# Side-chain replacements in a nanobody designed against KaiB

The target is the bacterial circadian clock protein KaiB.

Target sequence: MRVTMASPRAAGAEIWELRLYVADRSPNCLLALANLEDACEKYLAGRYQLEVVDLQKDPRRAADDQILAVPTLVRRLPEPVRKVVGDLSDTDRLLAGLQLRRIDGAT

Starting nanobody, numbered sequentially along the chain: QVQLVESGGRLVQTGGSLRLSCAASGDLSGTKYIGWFRQAPGKEREFVAAIHLSSGNMYYADSVAGRFTISRDNAKNTVALQMNSLKPEDTAIYYCAARPVLYMTDDYDYWGQGTQVTVSS

Modelled complex:
């Protein structure tokens, strides 16, 4: 499911493109999604798009980002591409892995 | 257990307005979002709007942004969808949902029975 946020955000905010690879509704994958949504709500509200890719339904999509394990989060924008593997339960590791808030209004 | 009761669906004319309501009761401890989905005949259920319960952040499908407003009554577990500038393509059954995540359907989602909205030309 793809959900487009229309929440109000300041003009000129960069939109992050995030993709979460999962392999069904397993507890680890649902935990990763919940942790990711919580982080996006806190740090990226109004500034992200998230696609959830279920590799059990479409296994060929793993090649798009060279996915070797699930769950894996990929930040496709802003560049460079970053990956975080696992259930995303460590918020500091998640934020560090994403280099969150690279853009602080300068660009 | 979460119980959801939608109300407010009816026939309206193009350009009209309508307010849907969803009363949520029961144990909401696992619920992070309450929102609205809709399903037109012959189409898949599609996201309309949702509110994140702890932050109050609001999410809209592009097709309804600027015309629909989701809101929450802070004295009740009631979520409303104000629908303005209605179009025939808004005709659908509207479902309230209580969900632990926004971007993925799972076994822990709770759904209402739906309320019919019909927009005539």
């Amino acid at each position: 499911m793809r959900v487009t946020m229309a929440s109000p955000r300041a003009a000129g905010a960069e939109i992050w493109e995030l993709r979460l690879y999962v392999a069904d509704r397993s507890p680890n994958c649902l935990l990763a999604l919940a942790n990711l949504e919580d982080a996006c709500e806190k740090y990226l509200a109004g500034r992200y798009q998230l696609e959830v890719v279920d590799l059990q339904k479409d296994p060929r999509r793993a090649a798009d980002d060279q996915i070797l394990a699930v769950p894996t989060l990929v930040r496709r924008l802003p560049e460079p591409v970053r990956k975080v593997v696992g259930d995303l339960s460590d918020t500091d590791r998640l934020l560090a892995g994403l280099q969150l808030r690279r853009i602080d209004g300068a660009t | 257990q979460v119980q959801l009761v939608e109300s407010g669906g009816r026939l309206v004319q193009t350009g009209g307005s309508l307010r849907l309501s969803c009363a949520a009761s029961g144990d909401l401890s696992g619920t992070k979002y309450i929102g609205w989905f809709r399903q037109a005949p012959g189409k898949e259920r599609e996201f309309v709007a949702a509110i994140h319960l702890s932050s109050g952040n609001m999410y809209y499908a592009d097709s309804v942004a600027g015309r629909f407003t989701i809101s929450r009554d802070n004295a009740k577990n009631t979520v409303a969808l104000q629908m303005n500038s209605l179009k025939p393509e808004d005709t659908a059954i509207y479902y309230c949902a209580a969900r632990p995540v926004l971007y993925m359907t799972d076994d822990y989602d709770y759904w209402g029975q739906g309320t019919q909205v019909t927009v005539s030309s």

All structures and effects on binding here are computed predictions, not measurements.

## 1. L102H

L102H, compared with the starting template, is predicted to reduce affinity. The nanobody's Leu102, in CDR3, hydrogen-bonds to KaiB's Glu37 through its backbone. Histidine could do that too, so the contact alone does not explain why this mutant has no reliable pose.

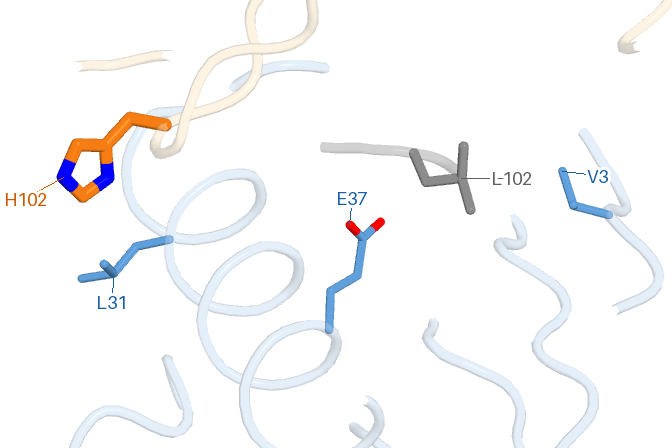
L102H laid onto the template's pose near KaiB's Val3, Leu31 and Glu37, with the old side chain gray, the new one orange and target residues blue. Throughout, dashed lines are the polar contacts of just the one model drawn; the text follows the consensus of the predictions, so the two can differ.

## 2. Y103N

Predicted binding of Y103N is about equal to the template's. In CDR3, Tyr103 lies against KaiB's Val3, Leu33, Glu37, Leu50 and Val52, with a backbone hydrogen bond to Glu37. Asparagine keeps that bond and the Leu50 contact, and adds a side-chain bond to Glu37. Polar gains may offset lost packing, but Tyr103 stays.

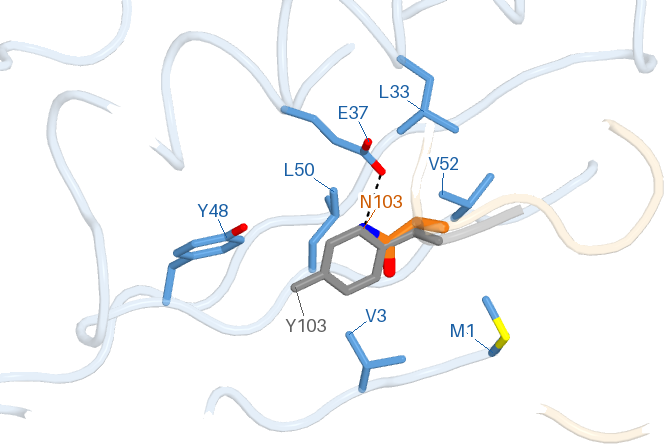
Y103N with KaiB's Val3, Leu33, Glu37, Leu50 and Val52.

## 3. V101A

The V101A mutant's engagement with KaiB likely weakens. Val101, in CDR3, rests on the target's helical Leu33, Ala34 and Glu37. Alanine gives no dependable pose, perhaps because a lone methyl group cannot fill that space.

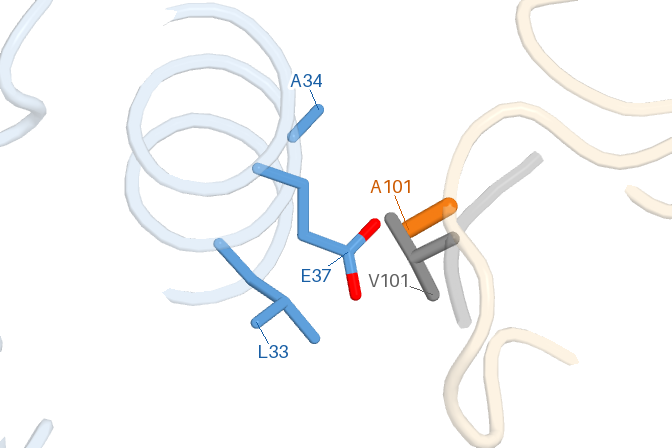
V101A with KaiB's Leu33, Ala34 and Glu37.

## 4. V101L

V101L is predicted to enhance affinity greatly. Leucine meets the same KaiB residues as valine, Leu33, Ala34 and Glu37, and its longer hydrophobic side chain probably fits them more snugly. The nanobody's Tyr59 also gains a hydrogen bond to the target's Tyr48. This mutant becomes the template.

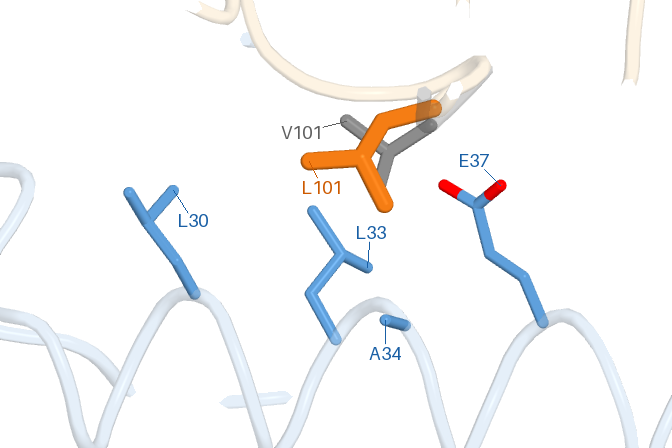
V101L with KaiB's Leu30, Leu33, Ala34 and Glu37.

## 5. Y33P

Computed binding of Y33P is far worse than the template's. Tyr33, in CDR1, leans on KaiB's Glu37 and hydrogen-bonds to it. Proline has no donor to offer and may distort the backbone, and the complex cannot be modelled with confidence.

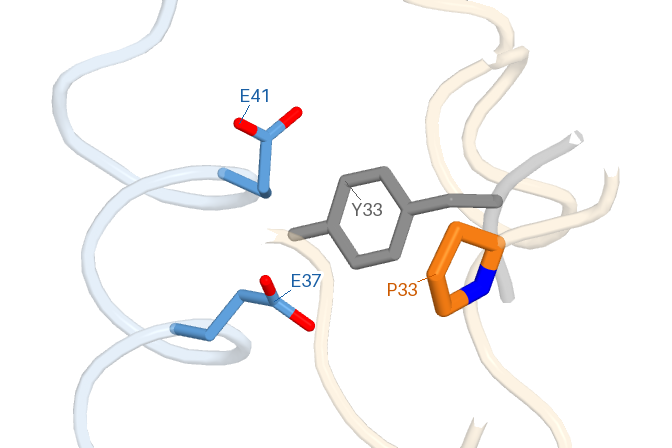
Y33P with KaiB's Glu37 and Glu41.

## 6. Y59T

With Y59T, engagement likely falls sharply. Tyr59, in CDR2, packs against KaiB's Met5 and Glu41 and hydrogen-bonds to Glu41 and Tyr48. Threonine touches only the target's Val3 and Met5, apparently too short to reach the polar partners. The nanobody's Ser55 also loses its bond to Glu41.

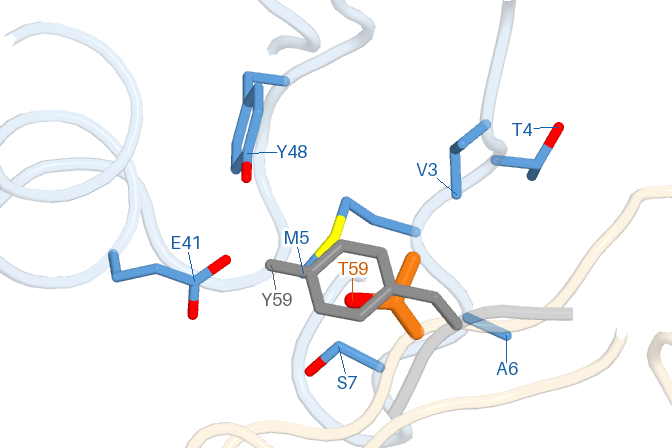
Y59T with KaiB's Val3, Met5, Glu41 and Tyr48.

## 7. K32L

K32L is expected to reduce affinity severely. Lys32, in CDR1, forms a salt bridge with KaiB's Asp38. Leucine leaves the pose uncertain, plausibly because it puts a hydrocarbon where that carboxylate had a positive partner.

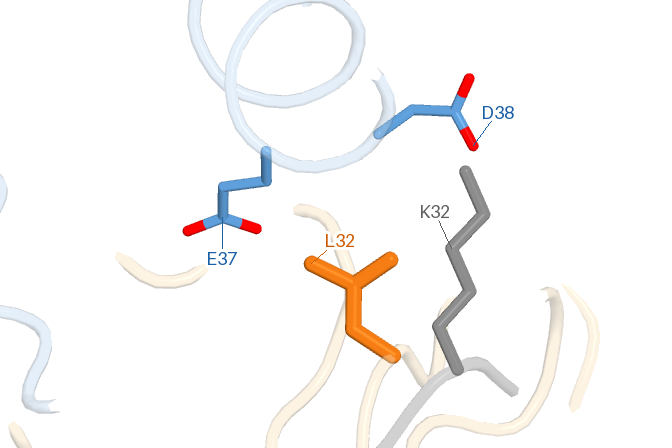
K32L with KaiB's Glu37 and Asp38.

## 8. L102Y

Modelled binding of L102Y is much poorer than the template's. As with histidine, no trustworthy pose emerges. Leu102's backbone bond to KaiB's Glu37 does not explain this, though an aromatic ring may be hard to accommodate in this part of CDR3.

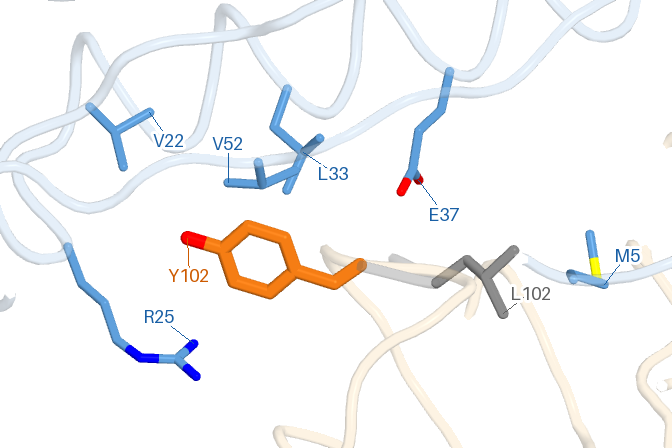
L102Y with KaiB's Arg25, Leu33, Glu37 and Val52.

## 9. Y33F

The Y33F mutant's hold on KaiB likely weakens greatly. Phenylalanine keeps the ring of the nanobody's Tyr33 but lacks the hydroxyl, and it yields no convincing complex. That points to the hydrogen bond with the target's Glu37 as something packing alone cannot replace.

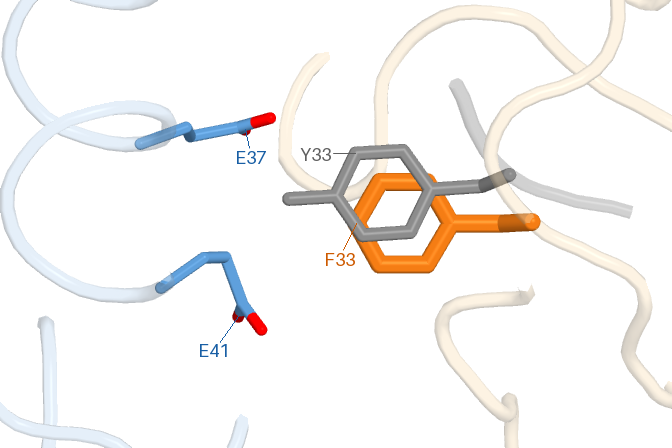
Y33F with KaiB's Glu37 and Glu41.

## 10. R99E

R99E is predicted to lower affinity drastically. Arg99, in CDR3, has no persistent contact with KaiB, yet glutamate leaves the binding mode unresolved. The effect may be indirect, through the loop's shape or the loss of positive charge near an acidic surface.

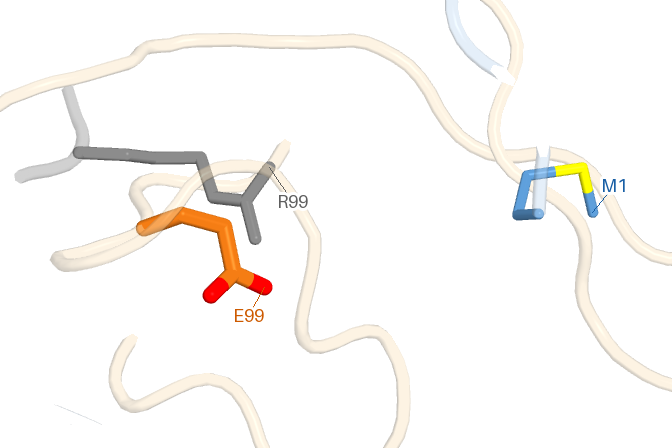
R99E with KaiB's Met1.

## 11. Y33W

Computed binding of Y33W is worse than the template's. Tryptophan preserves Tyr33's hydrogen bond to KaiB's Glu37, which may be why it suffers less than proline or phenylalanine. Its larger ring packs against the target's Glu41 instead of Glu37, however, and the nanobody's Ser55 loses its bond to Glu41.

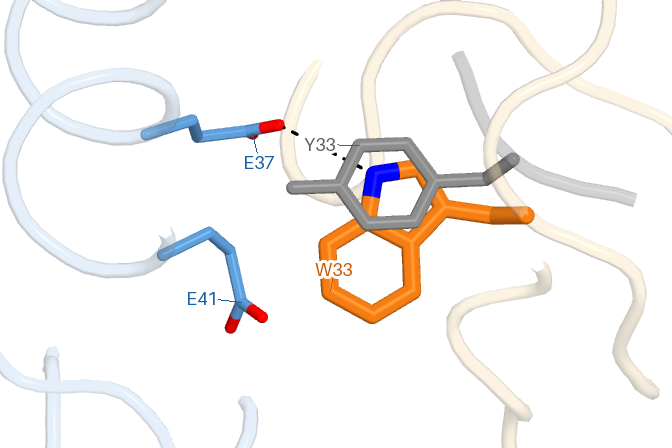
Y33W with KaiB's Glu37 and Glu41.

## 12. R99A

Engagement likely drops steeply with R99A. Like arginine, alanine makes no lasting target contact, but the rest of CDR3 changes partners. Leu101 leaves KaiB's Leu33, Met104 leaves its Val52, and Thr105 loses a backbone bond to its Arg25. A new salt bridge from the nanobody's Asp106 to Arg25 does not compensate. Arg99 therefore seems to organize the loop.

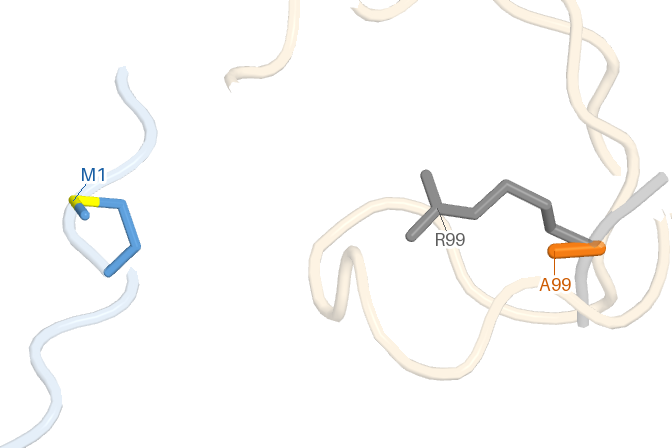
R99A with KaiB's Met1.

## 13. Y103E

Y103E is predicted to reduce affinity greatly. The nanobody's Tyr103 covers a largely hydrophobic patch beside KaiB's Glu37, and with glutamate there no reliable pose is found. Since neutral asparagine was tolerated in the starting design, the likely problem is negative charge next to Glu37, more than the missing ring.

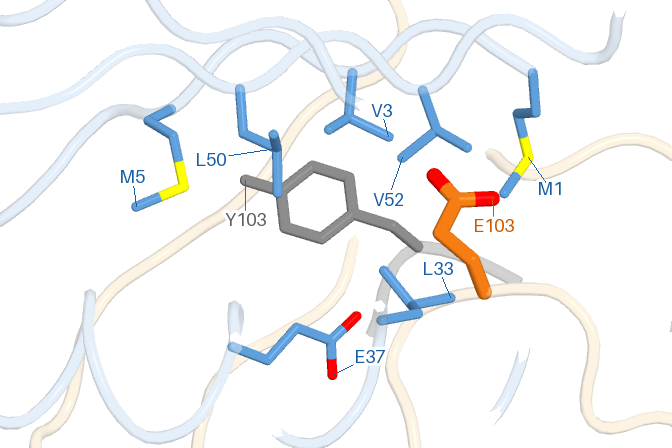
Y103E with KaiB's Val3, Leu33, Glu37, Leu50 and Val52.

## 14. N57K

Modelled binding of N57K falls far below the template's. Asn57, in CDR2, hydrogen-bonds to KaiB's Glu41. Lysine would seem a natural partner for glutamate, but its mutant cannot be placed confidently. The site may need the short amide's geometry more than a complementary charge.

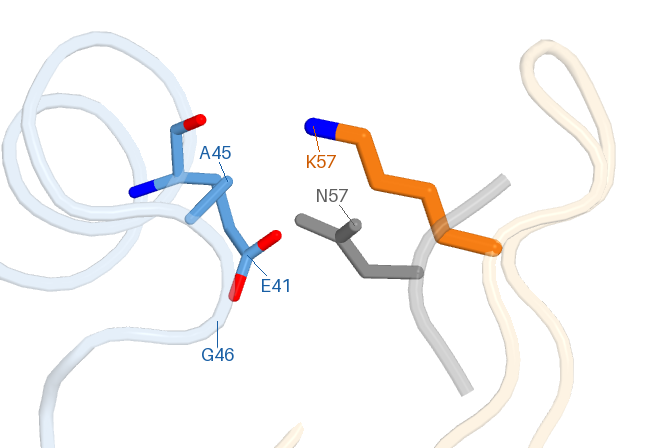
N57K with KaiB's Glu41, Ala45 and Gly46.

## 15. D106T

With D106T, engagement likely strengthens. Asp106, in CDR3, only grazes KaiB's Arg25 and Leu30, and threonine just brushes Arg25, so direct contacts do not account for the gain. Removing a negative charge may suit the loop or the acidic target face. The template now carries V101L+D106T.

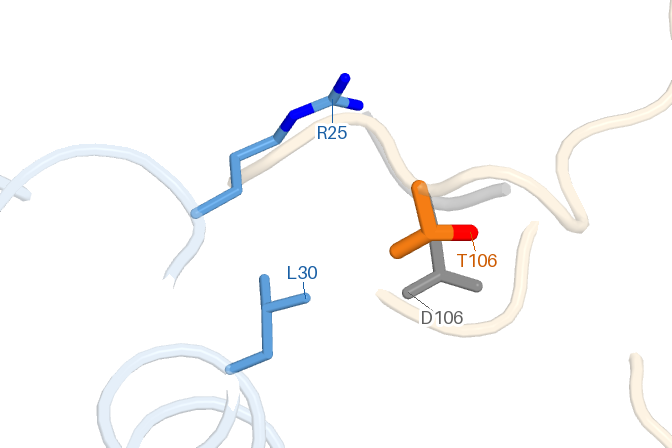
D106T with KaiB's Arg25 and Leu30.

## 16. S55Y

S55Y is predicted to enhance affinity. Ser55, in CDR2, hydrogen-bonds to KaiB's Glu41, whereas tyrosine lies against Glu41 and Lys42. The nanobody's Asn57 also gains a bond to the Glu41 backbone. Together these probably outweigh the lost serine bond, and the replacement is kept.

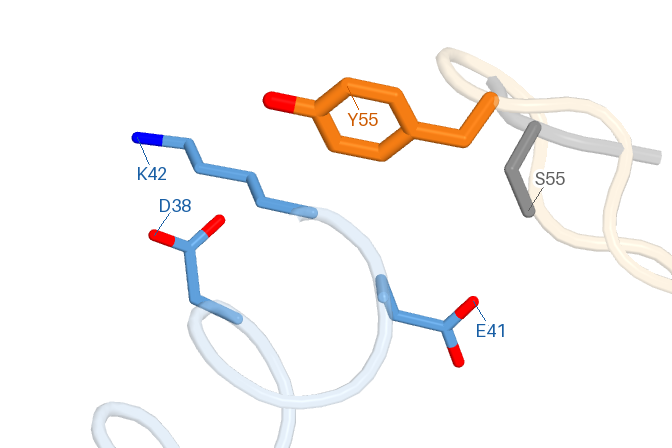
S55Y with KaiB's Asp38, Glu41 and Lys42.

## What the predictions favor against KaiB

The best design is V101L+D106T+S55Y, with a confidently modelled interface and far better predicted binding than the starting nanobody.

Final sequence: QVQLVESGGRLVQTGGSLRLSCAASGDLSGTKYIGWFRQAPGKEREFVAAIHLSYGNMYYADSVAGRFTISRDNAKNTVALQMNSLKPEDTAIYYCAARPLLYMTTDYDYWGQGTQVTVSS

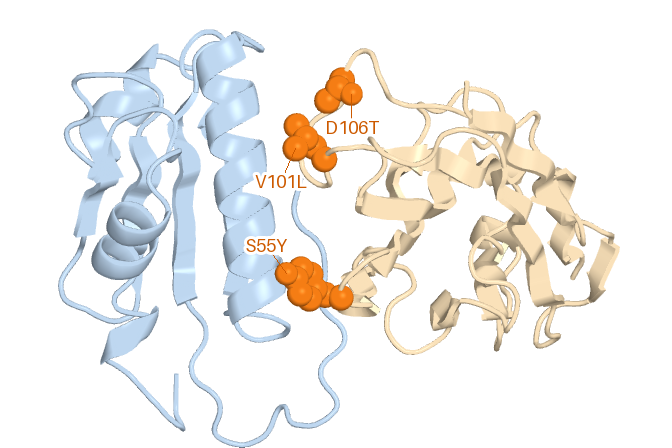
The final complex, with KaiB pale blue, the nanobody pale orange and the replaced side chains as orange spheres.

The predictions favor a binder that surrounds KaiB's helical Glu37 and Glu41 with well-placed hydrogen-bond donors. The nanobody's Tyr33 bonds to both, Asn57 and Tyr59 to Glu41, and the backbone of Leu102 and Tyr103 to Glu37. Tyrosine is preferred at binder positions 33 and 59, and asparagine at 57. Lysine at 32 is also favored over leucine, although its starting salt bridge to the target's Asp38 is not among the final contacts.

Around this polar center, the predictions favor close packing. The binder's Leu101 covers KaiB's Leu33 and Ala34, and its Tyr55 lies on Glu41 and Lys42. Binder position 103 accepts tyrosine or, in the starting design, asparagine. The nanobody's Met104 and its framework contacts with KaiB's N-terminal residues extend the interface but remain untested.

Positions with little side-chain contact matter too: the predictions favor arginine at binder position 99, leucine at 102 and threonine over aspartate at 106. They argue against glutamate at 99 or 103, aromatic rings at 102, smaller side chains at 59 or 101, losing the donor at 33, and assuming that lysine will help simply because a target glutamate is nearby.